# Fitting a minibinder to methylglyoxal synthase

A binder for this site on methylglyoxal synthase from Thomasclavelia faces a mixed surface, where aromatic and aliphatic side chains lie among charged groups and exposed backbone. The chemical problem is to cover the greasy parts without taking water from polar groups and leaving them unpaired.

Target sequence: MNIALIAHDQKKKELIDFVKDNEKLFSKHTLYGTGTTGKKIMENTNLHIARFLSGPYGGDQQIGNLIALGQMDMVFFFRDPLTAQPHEPDISALMRLCDVHSIPLASNKATALIFLNIL

The starting binder, a helical protein of 69 residues: GMSLEEELEKEIEDMSPEDFFAYQIKLRKEVRKSGYSGEDKEEMYRAMNKVFNKYLERVEEEMEEEESQ

All structures and effects here come from computation, and none from experiment. Edits are always in the binder, and each mutant is built on and compared with the reference, the best design so far.

## Mutant 1

Problem: What do R28F and R32K, both in helix 2, do to the starting design?

Solution: Predicted binding is much stronger, and both edits enter the reference. Arg28 lay against target Ala50, whereas Phe28 also covers target His48 and Ile49, plausibly because a flat, nonpolar ring suits this stretch. Arg32 only grazed target Thr30, but Lys32 hydrogen-bonds to the backbone of target Ser27 and His29. Binder Lys29 gains a hydrogen bond to target Gln71, while binder Glu57 loses its salt bridge to target Arg51. Neither edit can be credited alone.

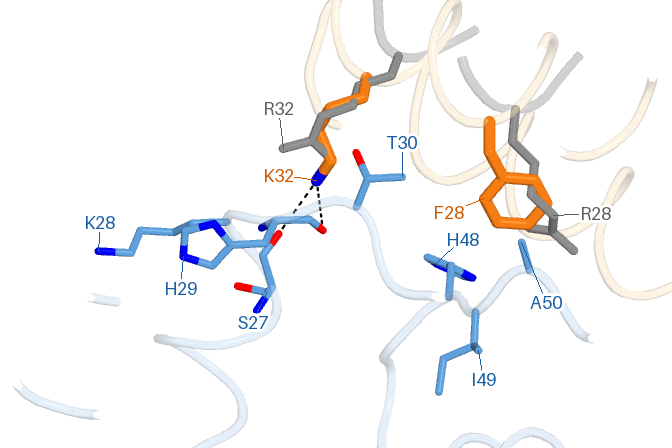
R28F and R32K near target Ser27, His29, His48, Ile49 and Ala50, with old side chains gray, new ones orange and target residues blue. Here and below, any dashes link polar atoms that lie close in one sampled model; the text follows the consensus of the predictions, so the two can differ.

## Mutant 2

Problem: How does the binder respond to N53Q and E64K in helix 3?

Solution: Predicted binding is greatly reduced, so the reference stays. Asn53 hydrogen-bonded to target Arg51, and Glu64 rested on target Tyr57. The edits lengthen one side chain and reverse the other's charge, but the mutant cannot be placed reliably on the target, leaving the cause open.

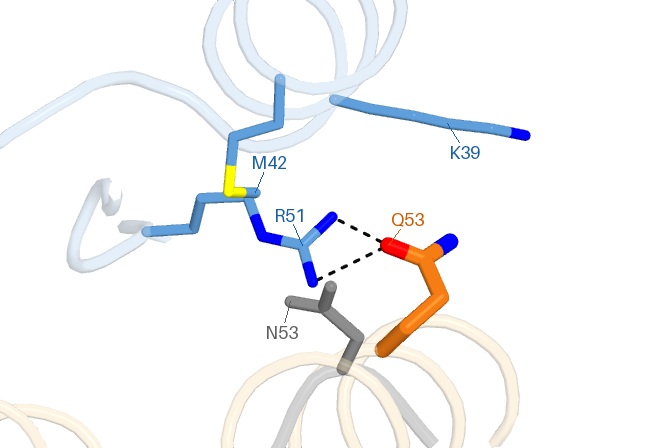
N53Q beside target Lys39, Met42 and Arg51.

## Mutant 3

Problem: What follows from N49D and N53S, a turn apart in helix 3?

Solution: The pair is expected to enhance affinity and is carried forward. Asp49 keeps the hydrogen bond Asn49 made to target His48 and adds contact with target Met42. The smaller Ser53 still hydrogen-bonds to target Arg51, although binder Lys29 loses its bond to target Gln71. A carboxylate may be the better partner for histidine in this rather basic neighborhood, but the serine could also contribute.

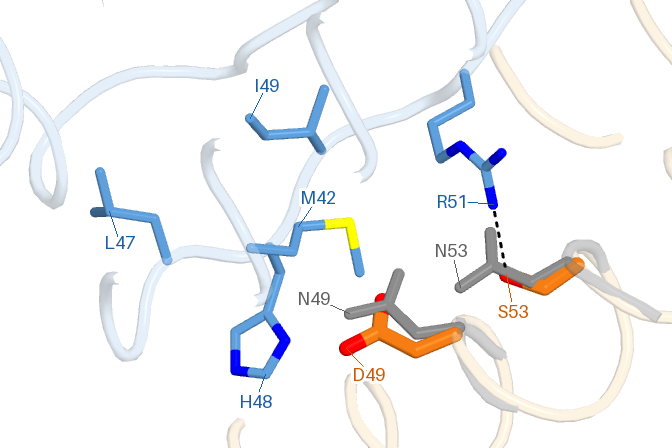
N49D and N53S with target Met42, His48 and Arg51.

## Mutant 4

Problem: How does helix 2 fare with F21W, K29M and K32R?

Solution: Predicted binding is much weaker, and the edits are dropped. Like Phe21, Trp21 meets target Phe52, Leu53 and Gln62. Arg32 preserves the backbone hydrogen bonds of Lys32, and Met29, like Lys29, only brushes the target. Such similar contacts do not explain the loss.

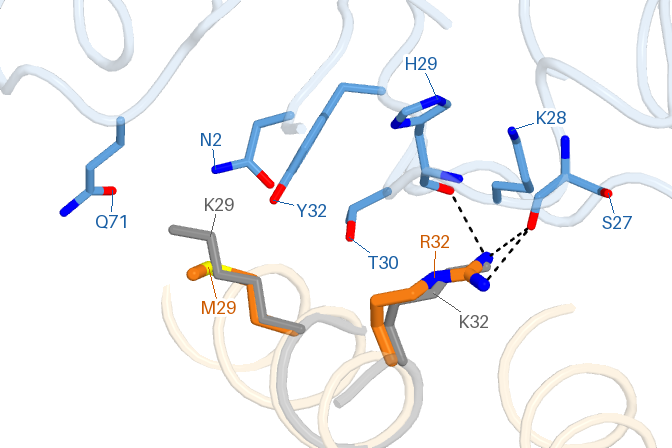
K32R and K29M near target Ser27, Lys28, His29, Tyr32 and Gln71.

## Mutant 5

Problem: What is the effect of Q24I in helix 2 with L56Y in helix 3?

Solution: A large reduction in affinity is expected, and the reference is kept. No dependable model of the complex emerges. Gln24 hydrogen-bonded to the backbone of target Arg51, which an isoleucine side chain cannot do. Leu56 sat against target Arg51, Phe52 and Leu53, where tyrosine may fit poorly. Either edit could be responsible.

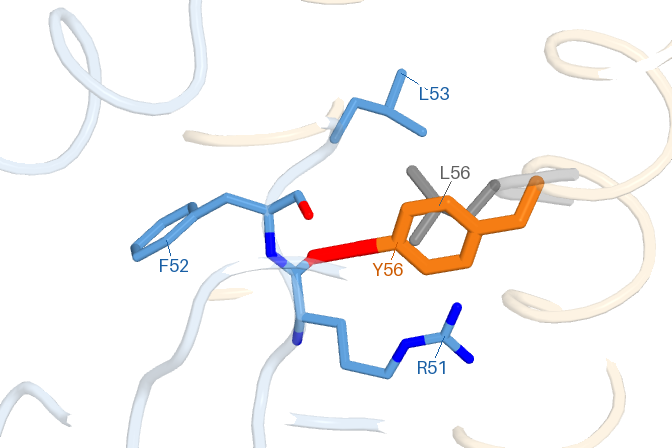
L56Y beside target Arg51, Phe52 and Leu53.

## Mutant 6

Problem: What happens when D49N accompanies L56W?

Solution: Predicted binding is weaker, so neither is retained. Asn49 still hydrogen-bonds to target His48 but no longer packs against it. Trp56 stays on target Phe52 and Leu53 and adds a hydrogen bond to the backbone of target Arg51. However, binder Phe21 leaves target Leu53 and binder Phe28 leaves target His48, suggesting that the bulky indole disturbs the surrounding fit.

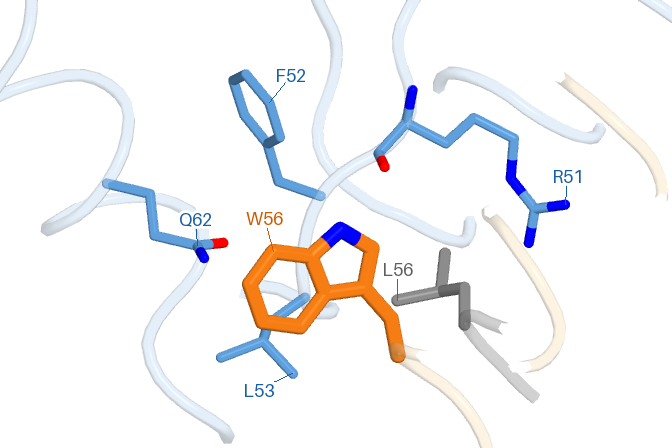
L56W with target Arg51, Phe52, Leu53 and Gln62.

## Mutant 7

Problem: How do L56W, E60M and E67V along helix 3 affect binding?

Solution: Predicted binding is far weaker, and the reference stands. Besides replacing Leu56, the edits remove Glu60, which hydrogen-bonded to target Ser54, and Glu67, which lay on target Tyr57. The mutant's position is too uncertain to reveal new contacts. Tryptophan is a suspect, since it also appears in mutant 6.

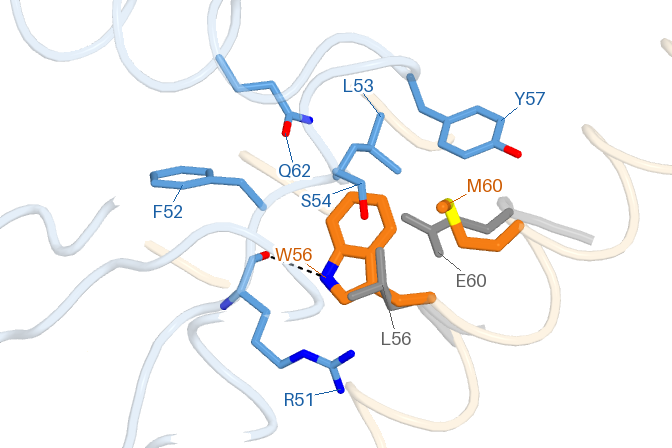
L56W and E60M near target Arg51, Phe52, Leu53, Ser54 and Tyr57.

## Mutant 8

Problem: What does D49N do in combination with E64D?

Solution: These edits are expected to reduce affinity and are set aside. Asp64 hydrogen-bonds to target Tyr57, which Glu64 only skimmed in the reference. Asn49 again keeps its hydrogen bond to target His48 while losing the packing. The parallel with mutant 6 suggests that the charge of Asp49 matters, though D49N is not tested alone.

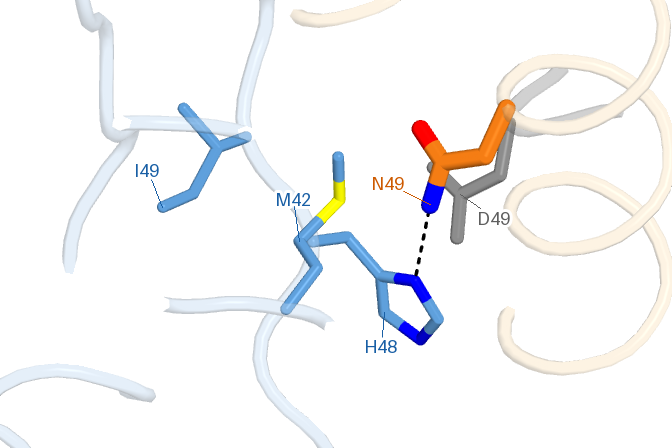
D49N beside target Met42, His48 and Ile49.

## Mutant 9

Problem: What comes of combining F21M, D49N and E67Y?

Solution: Predicted binding is sharply reduced, and the reference is unchanged. Met21 reaches target Phe52 and Gln62 but misses Leu53, which Phe21 covered. Asn49 loses target His48 altogether, and Tyr67 finds no lasting partner where Glu67 met target Tyr57. The losses at positions 21 and 49 may compound each other.

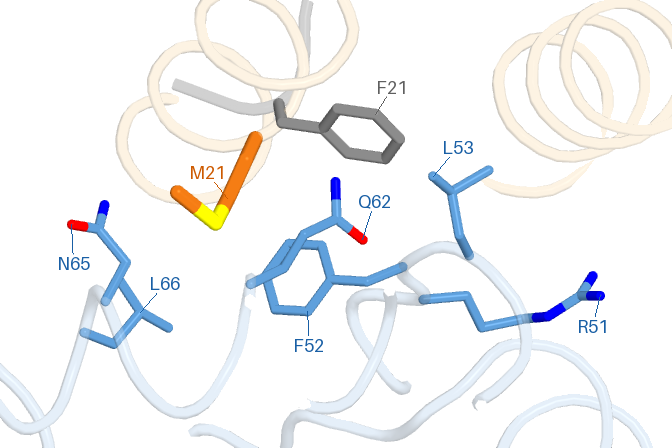
F21M among target Phe52, Leu53, Gln62 and Leu66.

## Mutant 10

Problem: How do I25T in helix 2 and L56F in helix 3 change the prediction?

Solution: Predicted binding is reduced, so both are discarded. Ile25 touched target Tyr32, Phe52 and Leu66, but Thr25 retains only Tyr32, and its hydroxyl probably suits this nonpolar patch poorly. Phe56 adds target Gly35 to the partners of Leu56, yet binder Ser53 loses its hydrogen bond to target Arg51, perhaps through crowding.

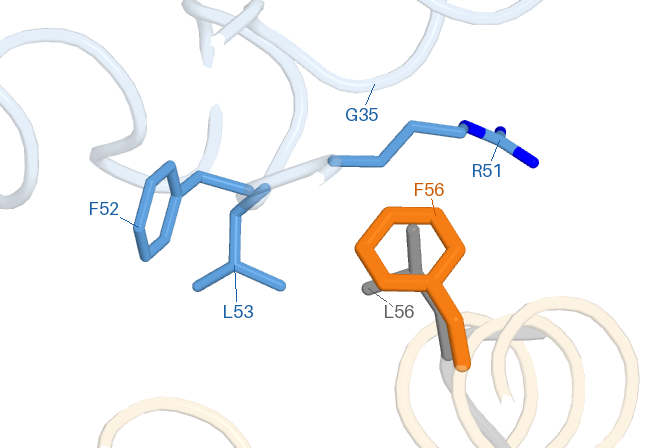
L56F with target Gly35, Arg51, Phe52 and Leu53.

## Mutant 11

Problem: What is the result of I25V, E60M and E67A?

Solution: Predicted binding is improved, and this becomes the reference. Val25 is about the size of threonine but nonpolar, and it keeps target Tyr32, Phe52 and Leu66. Met60 trades the hydrogen bonding of Glu60 with target Ser54 for packing on target Leu53, while Ala67 gives up target Tyr57. Binder Lys29 again bonds to target Gln71, and binder Glu57 regains its salt bridge to target Arg51. The gain belongs to the edits as a set.

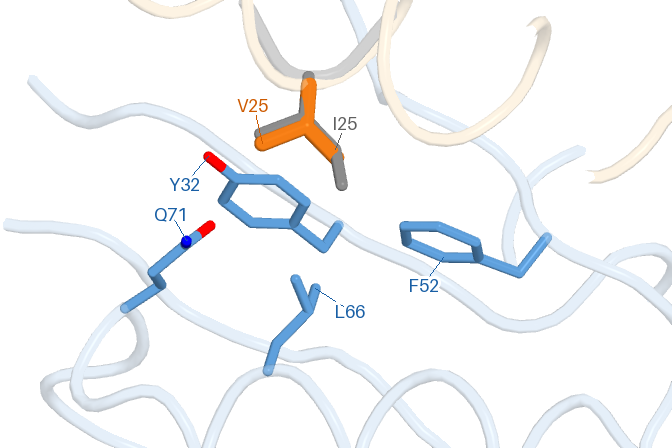
I25V among target Tyr32, Phe52, Leu66 and Gln71.

## Mutant 12

Problem: What do M2P, near the amino terminus, and M60E do together?

Solution: Predicted binding is essentially unchanged, and the reference stays. Position 2 has no stable contact with the target as either residue. Glu60 swaps packing on target Leu53 for a hydrogen bond to the backbone of target Ser54, and binder Glu57 loses its salt bridge. Position 60 seems to accept either chemistry, so Met60 may not be what drove the previous gain.

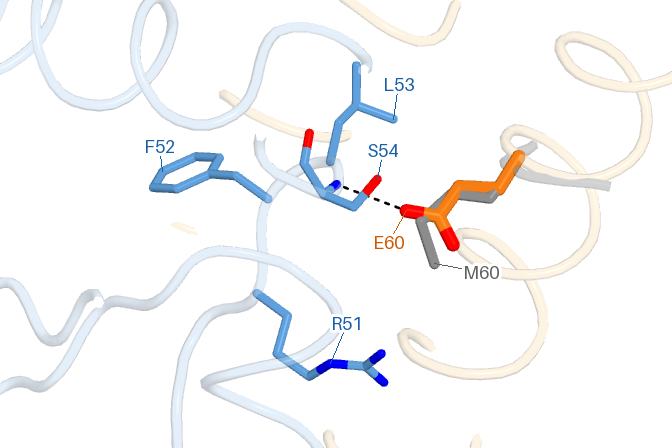
M60E beside target Leu53 and Ser54.

## Mutant 13

Problem: How does the interface respond to F21I and L56I?

Solution: The pair is expected to reduce affinity greatly and is not kept. Ile21 loses target Leu53 and picks up target Tyr32, while Ile56 holds target Arg51 but lets go of Phe52 and Leu53. The binder shifts, taking its Val25 off target Phe52 and Leu66. Isoleucine branches close to the backbone and may lack the shape to fill these spaces.

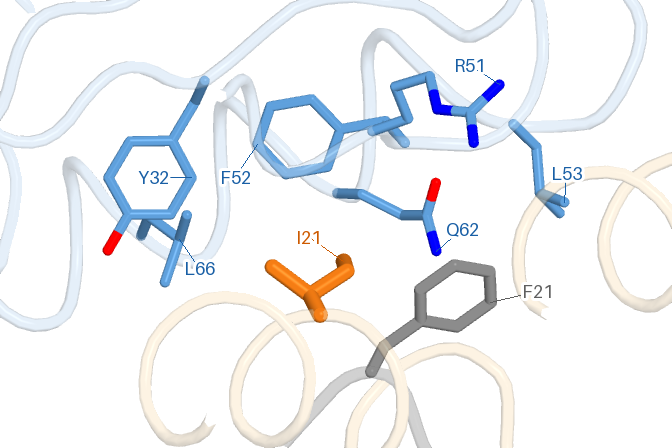
F21I near target Tyr32, Phe52, Leu53, Gln62 and Leu66.

## Mutant 14

Problem: What happens with F21E and D49Q?

Solution: Much weaker binding is predicted, and the reference remains. Gln49 reproduces the contacts of Asp49 with target Met42 and His48, without the charge. Glu21 loses target Leu53 and brings a carboxylate against target Phe52, where shedding water is probably costly.

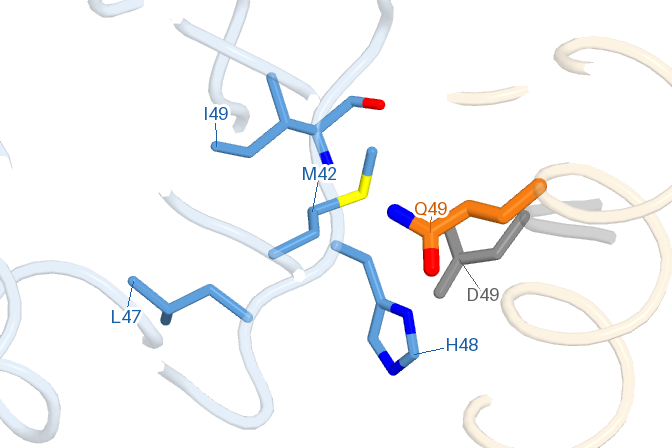
D49Q beside target Met42, Leu47 and His48.

## Mutant 15

Problem: How do V25I, Y45L and E57D compare with the reference?

Solution: Predicted binding is weaker, so they go no further. Ile25 has the same partners as Val25, and Leu45 replaces Tyr45 against target His48. Asp57 keeps the salt bridge to target Arg51 and adds one to target Lys39. The contacts offer no clear reason for the decline.

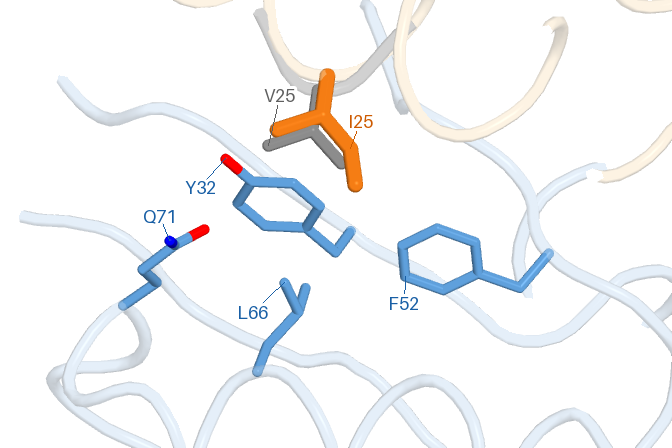
V25I with target Tyr32, Phe52 and Leu66.

## Mutant 16

Problem: What is the effect of E42N and D49N in helix 3?

Solution: Affinity is expected to fall steeply, and both edits are dropped. Glu42 and Asp49 each hydrogen-bonded to target His48, and with amides in their place the modelled complex becomes unreliable. This fits a preference for acidic partners around the histidine.

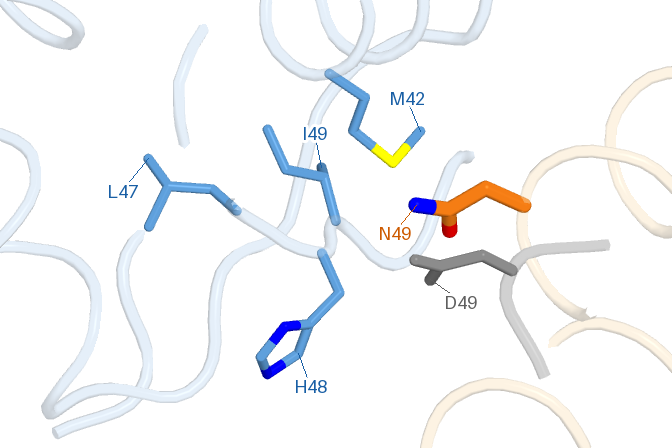
D49N near target Met42, His48 and Ile49.

## Mutant 17

Problem: What follows from the alanine edits K29A and E42A?

Solution: Predicted binding is reduced, leaving the reference in place. Methyl groups cannot replace the hydrogen bonds from Lys29 to target Gln71 and from Glu42 to target His48. Binder Lys32 also loses the backbone of target Ser27. These polar contacts appear useful collectively.

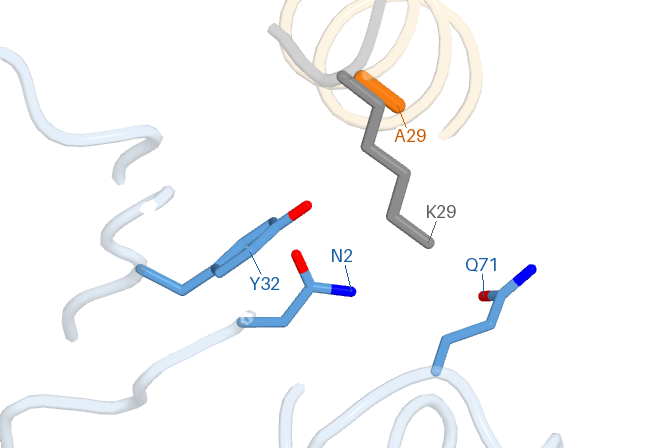
K29A near target Asn2, Tyr32 and Gln71.

## Mutant 18

Problem: How does the binder fare with F21I and F28M?

Solution: The edits are expected to reduce affinity and are not adopted. Met28 keeps the partners of Phe28, target His48, Ile49 and Ala50. Ile21 again exchanges target Leu53 for Tyr32, and the binder shifts, drawing its Val25 away from target Phe52 and Leu66. The same shift in mutant 13 points to the shared F21I as a likely cause.

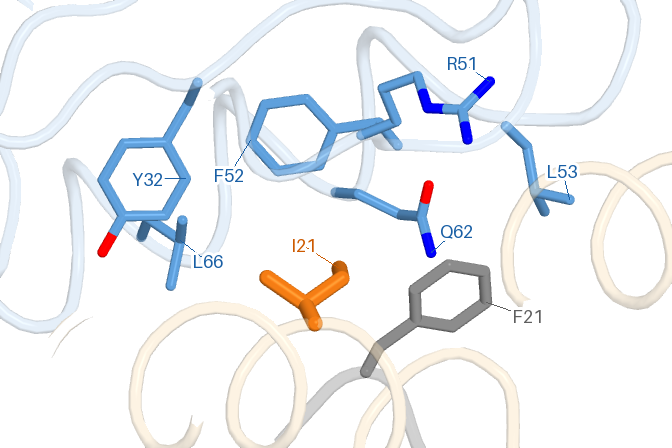
F21I with target Tyr32, Phe52, Leu53 and Leu66.

## What this target wants

The best design is mutant 11, carrying I25V, R28F, R32K, N49D, N53S, E60M and E67A. Its interface is modelled with confidence, and its predicted binding is much stronger than that of the starting design.

Final sequence: GMSLEEELEKEIEDMSPEDFFAYQVKLFKEVKKSGYSGEDKEEMYRAMDKVFSKYLERVMEEMEEEASQ

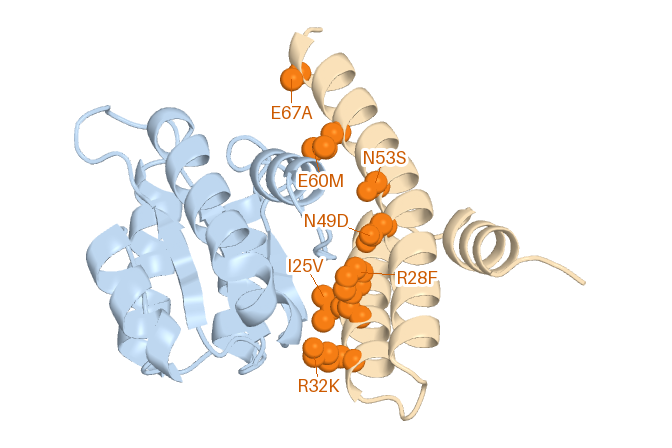
The final complex, with the target pale blue, the binder pale orange and side chains that differ from the start as orange spheres.

Because edits always came in groups, preferences at single positions are inferences. The predictions favor a close nonpolar fit around target Phe52, Leu53 and Leu66, supplied by binder Phe21, a small aliphatic residue such as Val25, and Leu56. Binder Phe28 extends this cover over target His48, Ile49 and Ala50.

Around that core, they favor acidic Glu42 and Asp49 on the binder facing target His48, with binder Tyr45 alongside. Target Arg51 is met by the binder's short Ser53 and acidic Glu57, and its backbone by binder Gln24. Binder Lys29 and Lys32 donate hydrogen bonds at the edge. Position 60 appears to accept methionine or glutamate, and a long side chain at 67 seems dispensable.

The predictions argue against replacing binder Phe21, putting aromatic rings or isoleucine at 56, making 25 polar, or neutralizing the acids facing target His48.